Mutations in a minibinder designed against an immunity protein 63 domain

The target was an immunity protein 63 domain-containing protein from Bacteroidota.

Target sequence: MTLKEIKNKTLEIAEIINASPKLLPTFGHSVDGAHPHIESDSRGLHYLIIERGQELDRKTTTEIDELMFWIFNDVTFNISTQYELENRVKNKDCRRLMFSKQEELLGLINNDWKVREQKNHESILIRHPFDDFSSIRADFTKELRDSGMDNDIAWKKACDKYPLP

Starting binder sequence: MRRRFTNEELREIARAFLEREASGLSLEAREAIVNMALSRYRGSIEYFLYVLSRLARRYEDYEERR

In silico complex, binder last:
């Protein structure tokens, strides 16, 4: 599959979710700022992140649908983080809105992608449960430290008042 | 067996990074960024720090436009 064909498919999918062109990868070249870019060769389809000439990440597949998932997993992540920033609910873990929005956007494209990302989010939440106290606990810890309390004692008191999940 | 950071170690690394590189953001913003970046951790600290940096710049840009 040529880079032109990959780009055209990416643009078609981007229209479904009204993604800004700035969120899409570049095709056949990299740009500064570690923006993702796509290459195609005899080894397959490559999703690359390069920063200052150093390869930070590389994923390779022979399947165009897998490449499209990688592209739009990143695109929907960026849309959903911006959406959360603009619609923040005080004293709620930001991932509540962010995960829901990302899953919704993927579902507009492909329901299997929505389900795949829902499972990934469930796995993340096993290791990192929602923490609605994260911000207020951090603020309280800082308050106690600024009053002269030992760092470890301040953290312990903050966790007593605002328990870890 | 891959080396692992504990959940608290990852959060500590992220908080320290943001205090150095994005100290102008509120603690609320920095905690949100930490929680978002944890969803992108795949075992590479270098990639994790890149995600943190990218999110921090987005938050800074948003605050400038307001």
């Amino acid at each position: 599959m040529t880079l032109k064909e990959i780009k055209n498919k990416t643009l078609e999918i981007a229209e479904i979710i009204n993604a800004s062109p700035k969120l899409l990868p570049t095709f056949g070249h990299s740009v500064d700022g570690a923006h993702p870019h796509i290459e195609s060769d005899s080894r397959g389809l490559h999703y690359l992140i390069i920063e200052r000439g150093q390869e930070l990440d590389r994923k390779t597949t022979t399947e165009i649908d897998e490449l499209m998932f990688w592209i739009f997993n990143d695109v929907t992540f960026n849309i959903s983080t911006q959406y959360e920033l603009e619609n923040r609910v005080k004293n709620k873990d930001c991932r509540r809105l962010m995960f829901s929005k990302q899953e919704e956007l993927l579902g507009l494209i492909n329901n299997d992608w929505k389900v795949r990302e829902q499972k990934n989010h469930e796995s993340i939440l096993i290791r990192h449960p929602f923490d609605d106290f994260s911000s207020i606990r951090a603020d309280f810890t800082k308050e106690l430290r600024d009053s002269g309390m030992d760092n470890d004692i301040a953290w312990k008191k903050a966790c007593d008042k605002y328990p870890l999940p | 067996m891959r080396r692992r950071f504990t959940n608290e170690e990852l959060r500590e690394i992220a908080r320290a990074f943001l205090e150095r590189e994005a100290s102008g953001l509120s603690l609320e913003a920095r905690e949100a960024i930490v929680n978002m970046a944890l969803s992108r951790y795949r075992g590479s600290i270098e990639y994790f720090l890149y995600v943190l940096s990218r999110l921090a710049r987005r938050y800074e840009d948003y605050e400038e436009r307001r």

All structures and changes in binding described here were computed by a model, and none was measured.

The first variant introduced p.Arg40Leu and p.Leu55Phe into the starting binder, the initial template. Arg40 had a salt bridge to target Asp74, a hydrogen bond to Asn73 and contact with Phe77, while binder Leu55 touched target Phe77 and Thr81. Computed binding went down. Both replacements kept the packing partners, but Leu40 lost the polar bonds, and binder Met36 left target Thr81 and Glu84. Either the missing charge or crowding by phenylalanine could have been responsible.

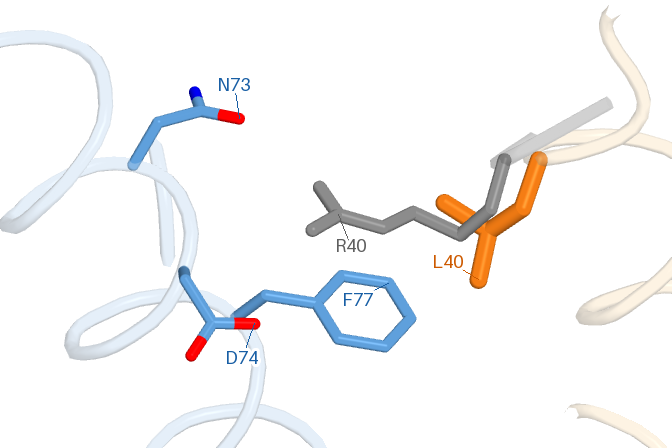
Binder p.Arg40Leu, with the old side chain in gray, the new one in orange, and target Asn73, Asp74 and Phe77 in blue. These views use one predicted model apiece and draw its polar contacts as dashes; the description keeps to bonds found in a majority of the models.

The mutation p.Glu28Leu replaced a helix 2 glutamate lying against target Ser135. This variant scored far below the template. Leucine still touched Ser135, so the contacts did not explain the drop, although a hydrocarbon side chain may have suited these polar surroundings poorly.

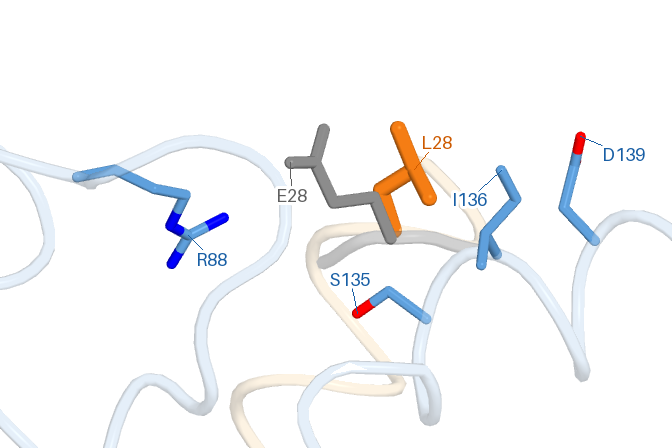
Binder p.Glu28Leu with target Arg88, Ser135, Ile136 and Asp139.

Next, p.Ser39Met was paired with p.Arg54Glu. Ser39 had touched target Phe99, and binder Arg54 had bonded to target Asp74 and Asn78. The pair was predicted to weaken binding greatly. Met39 additionally reached target Phe77, Arg95 and Ile124, but binder Glu54 found no stable partner. Reversing a charge near an acidic target residue was a plausible cause, though methionine's bulk could also have mattered.

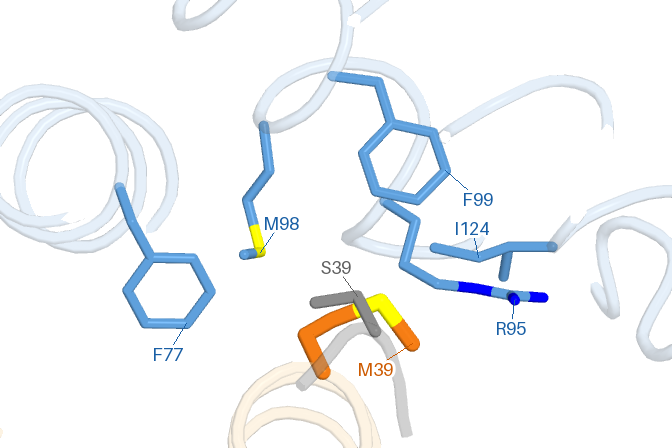
Binder p.Ser39Met with target Phe77, Arg95, Met98, Phe99 and Ile124.

With p.Arg40Lys, only the arginine contacting target Asn73, Asp74 and Phe77 was changed. The variant scored above the template and replaced it. Lysine kept the Asp74 salt bridge and Phe77 contact without the Asn73 hydrogen bond. Its smaller charged group may have fitted more easily, but no new contact accounted for the gain.

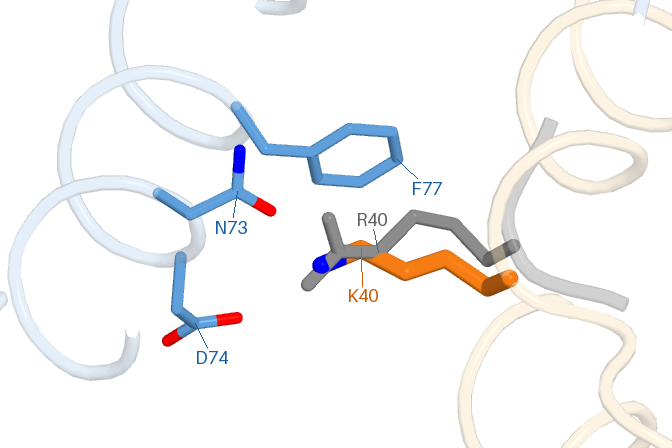
Binder p.Arg40Lys with target Asn73, Asp74 and Phe77.

In helix 3, p.Tyr47Lys and p.Leu55Pro replaced a tyrosine touching target Asp57 and the leucine beside target Phe77 and Thr81. By the model, this variant was much less likely to bind. It could not be placed reliably on the target, leaving its contacts unknown. Proline, which lacks a backbone amide hydrogen, probably disrupted the helix, although its effect was not isolated.

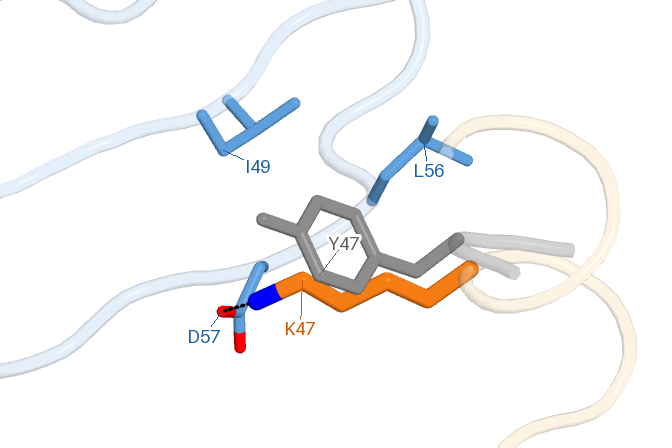
Binder p.Tyr47Lys with target Ile49, Leu56 and Asp57.

Another variant combined p.Asn7Gln, p.Ala32Met and p.Tyr59Thr. On the target, the asparagine had contacted His128 and the Arg127 backbone, the alanine Cys94, and the tyrosine Leu85 and Arg88. Computed binding fell sharply. Binder Gln7 hydrogen-bonded to target His128 and binder Met32 reached target Arg88, but the threonine only grazed Leu85 and made no Arg88 bond. Loss of the aromatic ring or added bulk at position 32 may have loosened the fit.

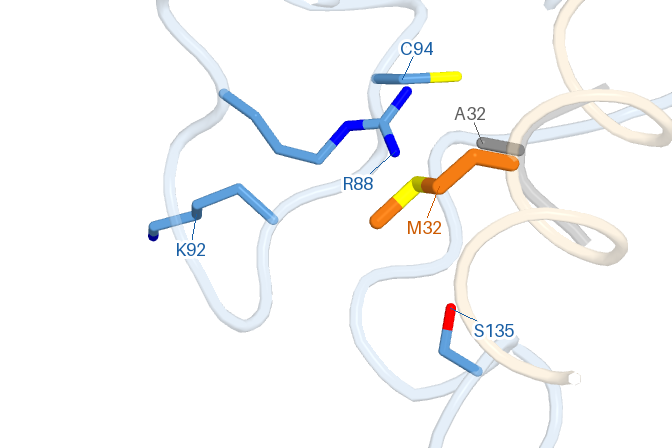
Binder p.Ala32Met with target Arg88, Lys92, Cys94 and Ser135.

The mutation p.Leu38His altered a helix 2 leucine resting against target His128. It was predicted to weaken binding. The new histidine kept that contact, while binder Glu31 and Arg58 lost packing against target Ser134 and Gln82, respectively. A polar ring perhaps fitted less well than an aliphatic side chain.

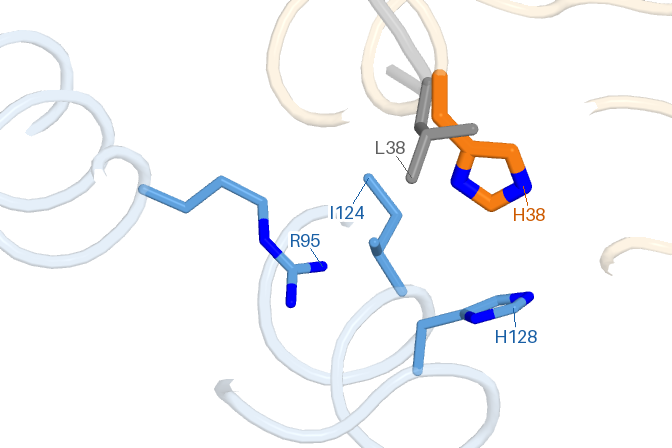
Binder p.Leu38His with target Arg95, Ile124 and His128.

Nearby, p.Met36Leu replaced a methionine set among target Thr81, Glu84, Cys94 and Met98. Computed binding was essentially unchanged, and the template was retained. Leucine touched only Cys94 and Met98, suggesting that these hydrophobic contacts were the more important ones.

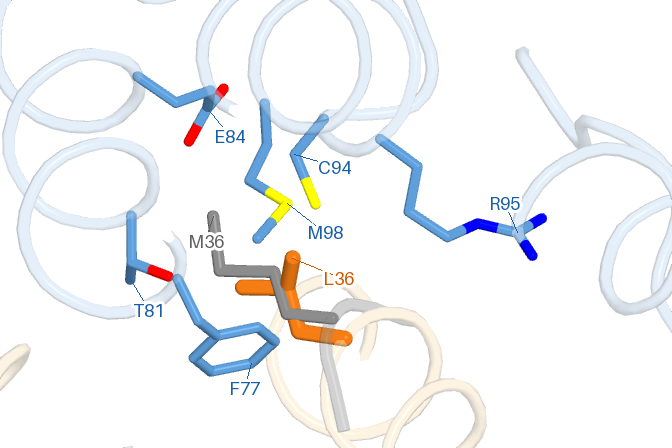
Binder p.Met36Leu with target Thr81, Glu84, Cys94 and Met98.

The mutations p.Glu31Leu, p.Lys40Glu and p.Arg58Gly were made together. On the target, the glutamate had hydrogen-bonded to Ser134, the lysine had paired with Asp74, and the arginine had hydrogen-bonded to Asn78 and Thr81. The variant scored far below the template. These bonds vanished, leaving only marginal contact at each position. Repulsion from Asp74 and a helix made more flexible by glycine may have added to the loss.

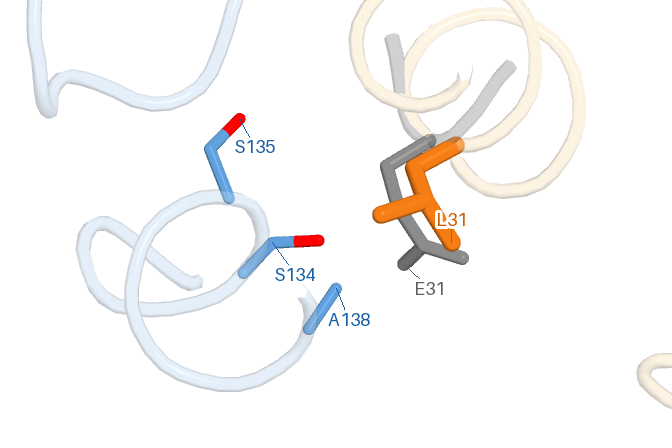
Binder p.Glu31Leu with target Ser134, Ser135 and Ala138.

The following variant carried p.Asn35Asp and p.Arg42Met. Asn35 had touched target Arg95, and binder loop residue Arg42 had formed a salt bridge with target Asp57, close to Lys59. Computed binding went down steeply. Binder Asp35 brought a negative charge near target Asp93, and the methionine touched Asp57 and Lys59 without a salt bridge. Both electrostatic changes were plausible causes.

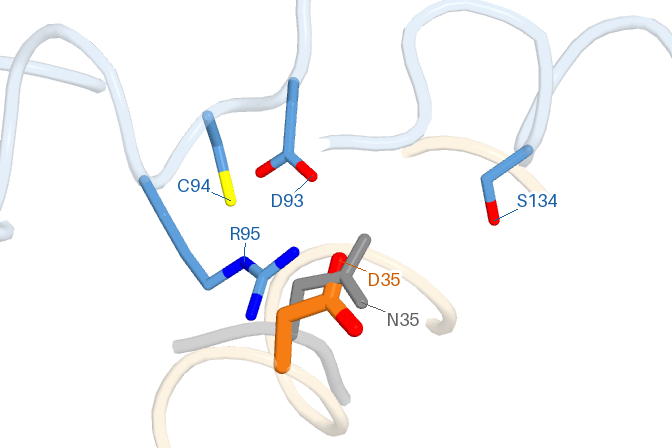
Binder p.Asn35Asp with target Asp93, Cys94, Arg95 and Ser134.

The adjacent mutations p.Glu31Pro and p.Ala32Leu replaced the glutamate contacting target Ser134, Ser135 and Ala138 and the alanine against target Cys94. The model rated this variant much less likely to bind. Proline touched only Ser134, without a hydrogen bond, and leucine stayed against Cys94. Distortion of helix 2, crowding at position 32, or both may have been involved.

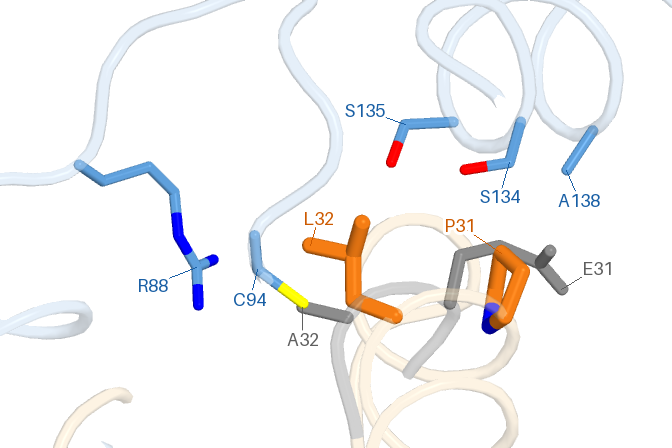
Binder p.Glu31Pro and p.Ala32Leu with target Cys94, Ser134, Ser135 and Ala138.

Next came p.Asn7Ser with p.Tyr50Met. The asparagine had hydrogen-bonded to the target backbone at Arg127, and the tyrosine had done so at Ala34 while touching Ile49 and Leu56. Computed binding went up, and this variant became the template. Serine bonded to target His128, and methionine lay against target Ala34, Glu51 and Leu56. A flexible hydrophobic side chain may have suited this patch, though neither mutation was tested alone. The gain came despite the loss of the salt bridge between binder Arg54 and target Asp74.

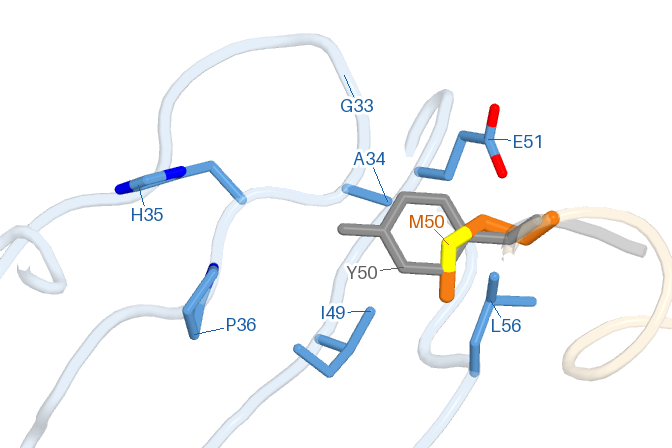
Binder p.Tyr50Met with target Ala34, Ile49, Glu51 and Leu56.

In this template, p.Glu28Asp and p.Lys40Arg changed residues touching target Ser135 and Phe77, respectively. The variant scored about level with the template and was not adopted. Aspartate gained a salt bridge to target Arg88 and a hydrogen bond to Ser135, and arginine paired with target Asp74. The cost of stripping water from these groups may have offset the added bonds.

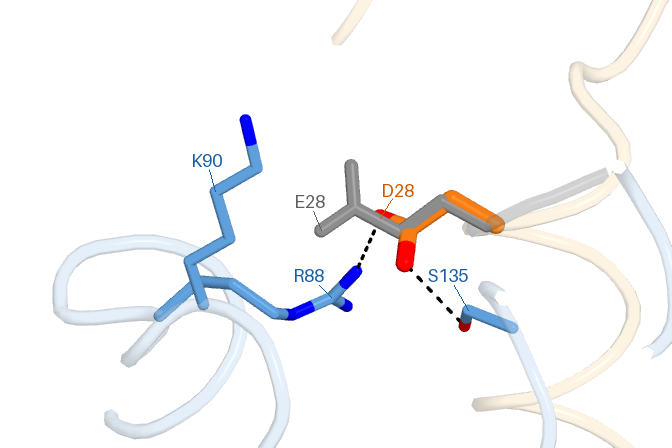
Binder p.Glu28Asp with target Arg88, Lys90 and Ser135.

Helix 2 then received p.Arg30Gln, p.Asn35Leu and p.Ser39Val. Arg30 had no persistent target contact, the asparagine had contacted target Asp93, Arg95 and Ser134, and the serine had touched target Phe99 and Ile124. The combination was predicted to strengthen binding and became the template. Glutamine stayed off the interface, leucine lay along target Asp93, Cys94 and Arg95, and valine nestled among target Phe77, Arg95, Met98 and Phe99. Better hydrophobic packing was the likely reason, although binder Arg11 also gained contacts with target Asp131 and Ser134.

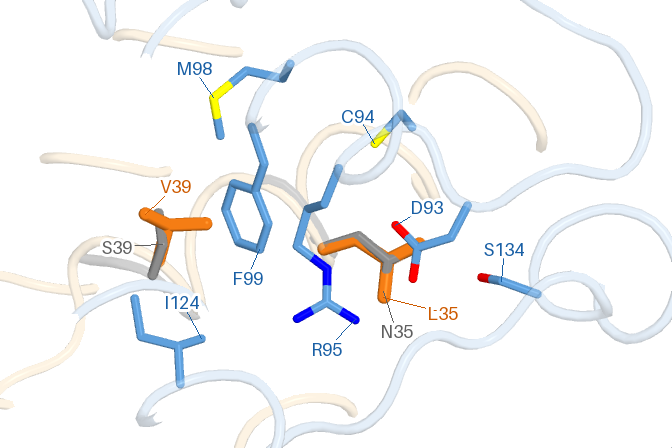
Binder p.Asn35Leu and p.Ser39Val with target Asp93, Cys94, Arg95, Met98 and Phe99.

The mutations p.Glu8Ser and p.Arg54Met replaced side chains touching target Leu164 and Ala34, respectively. Computed binding hardly moved, and the template was kept. Serine made no lasting contact, and methionine only brushed target Phe77 and Asn78. Neither original residue appeared essential here, perhaps because Arg54 had already lost its salt bridge.

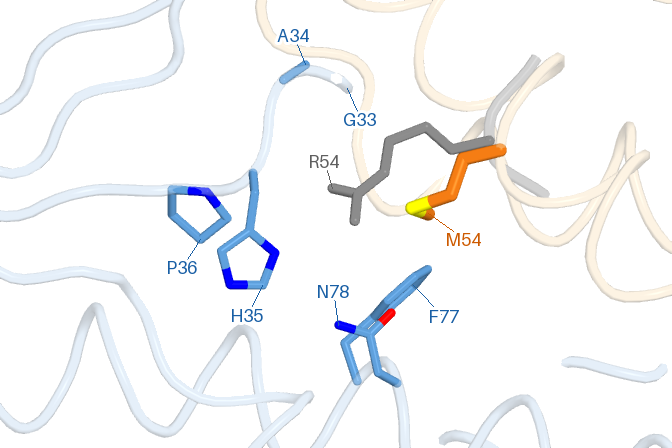
Binder p.Arg54Met with target Ala34, His35, Phe77 and Asn78.

A further variant joined p.Glu28Asp, p.Leu38His and p.Arg58His. On the target, the glutamate had touched Arg88, the leucine had touched His128, and the arginine had hydrogen-bonded to Asn78 and Thr81. It scored below the template. Aspartate again bonded to Arg88 and Ser135, binder His38 stayed against target His128, and binder His58 bonded to target Gln82 instead of Asn78 and Thr81. Since p.Leu38His had been unfavorable alone, it probably contributed.

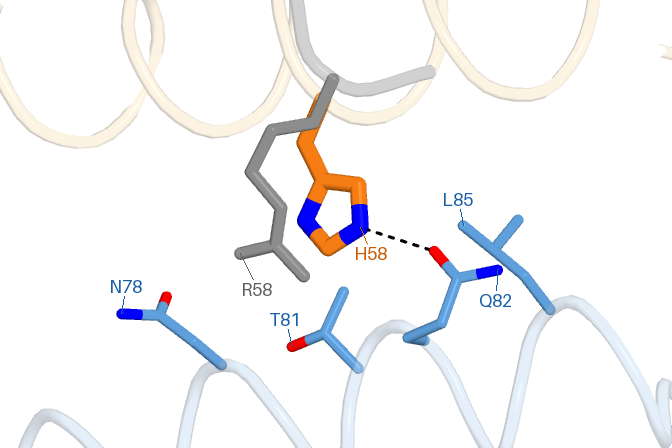
Binder p.Arg58His with target Asn78, Thr81, Gln82 and Leu85.

The mutation p.Glu31Arg reversed the charge of the residue that hydrogen-bonded to target Ser134 and touched Ser135 and Ala138. By the model, binding became less likely. Arginine formed a salt bridge with target Asp139 but left Ser134, and binder Arg11 lost its bonds to target Asp131 and Ser134. The glutamate may have supported a polar network that another positive charge disturbed.

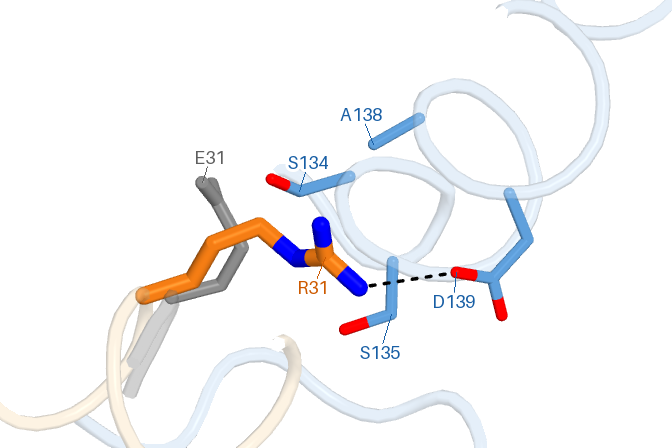
Binder p.Glu31Arg with target Ser134, Ser135, Ala138 and Asp139.

Then p.Met36Leu was combined with p.Arg58Lys. The methionine had touched target Thr81, Glu84, Cys94 and Met98, and the arginine had bonded to target Asn78 and Thr81. No clear change in binding was predicted, so the template stood. Leucine kept all those neighbors except Glu84, and lysine hydrogen-bonded to target Gln82 and the Asn78 backbone. Both conservative replacements apparently preserved the necessary chemistry.

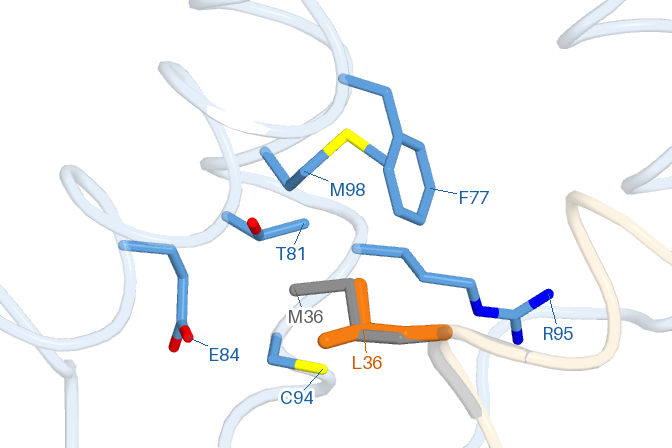
Binder p.Met36Leu with target Phe77, Thr81, Glu84, Cys94 and Met98.

The mutations p.Glu8Asp, p.Arg15Trp and p.Tyr47Ala replaced a glutamate touching target Leu164, an arginine near target Arg137 and a tyrosine against target Ile49 and Asp57. Computed binding went down. Aspartate and tryptophan made no stable contacts, alanine scarcely reached target Leu56, and binder Arg11 lost its bonds to target Asp131 and Ser134. The missing tyrosine packing or the rearranged helix 1 contacts could have explained the decline.

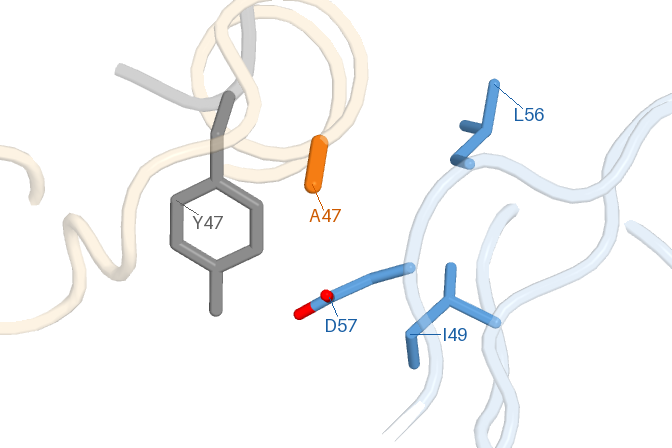
Binder p.Tyr47Ala with target Ile49, Leu56 and Asp57.

The best design overall carried p.Asn7Ser, p.Arg30Gln, p.Asn35Leu, p.Ser39Val, p.Arg40Lys and p.Tyr50Met. It scored far above the starting binder, and its interface was predicted with confidence.

Final binder sequence: MRRRFTSEELREIARAFLEREASGLSLEAQEAIVLMALVKYRGSIEYFLMVLSRLARRYEDYEERR

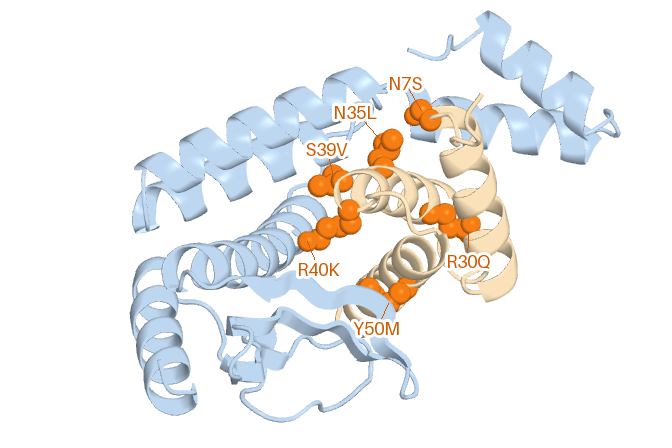
The final complex, with the target in pale blue, the binder in pale orange and the side chains that differ from the start as orange spheres.

Overall, the predictions favored a hydrophobic face on binder helix 2, with Ala32, Leu35, methionine or leucine at 36, and Val39 covering the target surface around Phe77, Cys94, Arg95, Met98 and Phe99. Beside this face, they favored binder Leu38 against target His128, a positive residue at 40 facing target Asp74, and binder Glu31 and Arg11 around target Ser134. On helix 3, the preferred design placed Tyr47 and Met50 at the target patch containing Ile49 and Leu56, Arg58 near target Asn78 (lysine was also tolerated), and Tyr59 against target Leu85 and Arg88. Several of these preferences rested on combined mutations or on contacts alone.

The predictions disfavored leucine at binder position 28, arginine at 31 and histidine at 38, each tested alone. Combined variants also argued against proline within the helices, acidic residues at 35, 40 or 54, bulky residues at 32, and much smaller side chains at 47, 58 or 59. Additional salt bridges did not by themselves ensure better computed binding.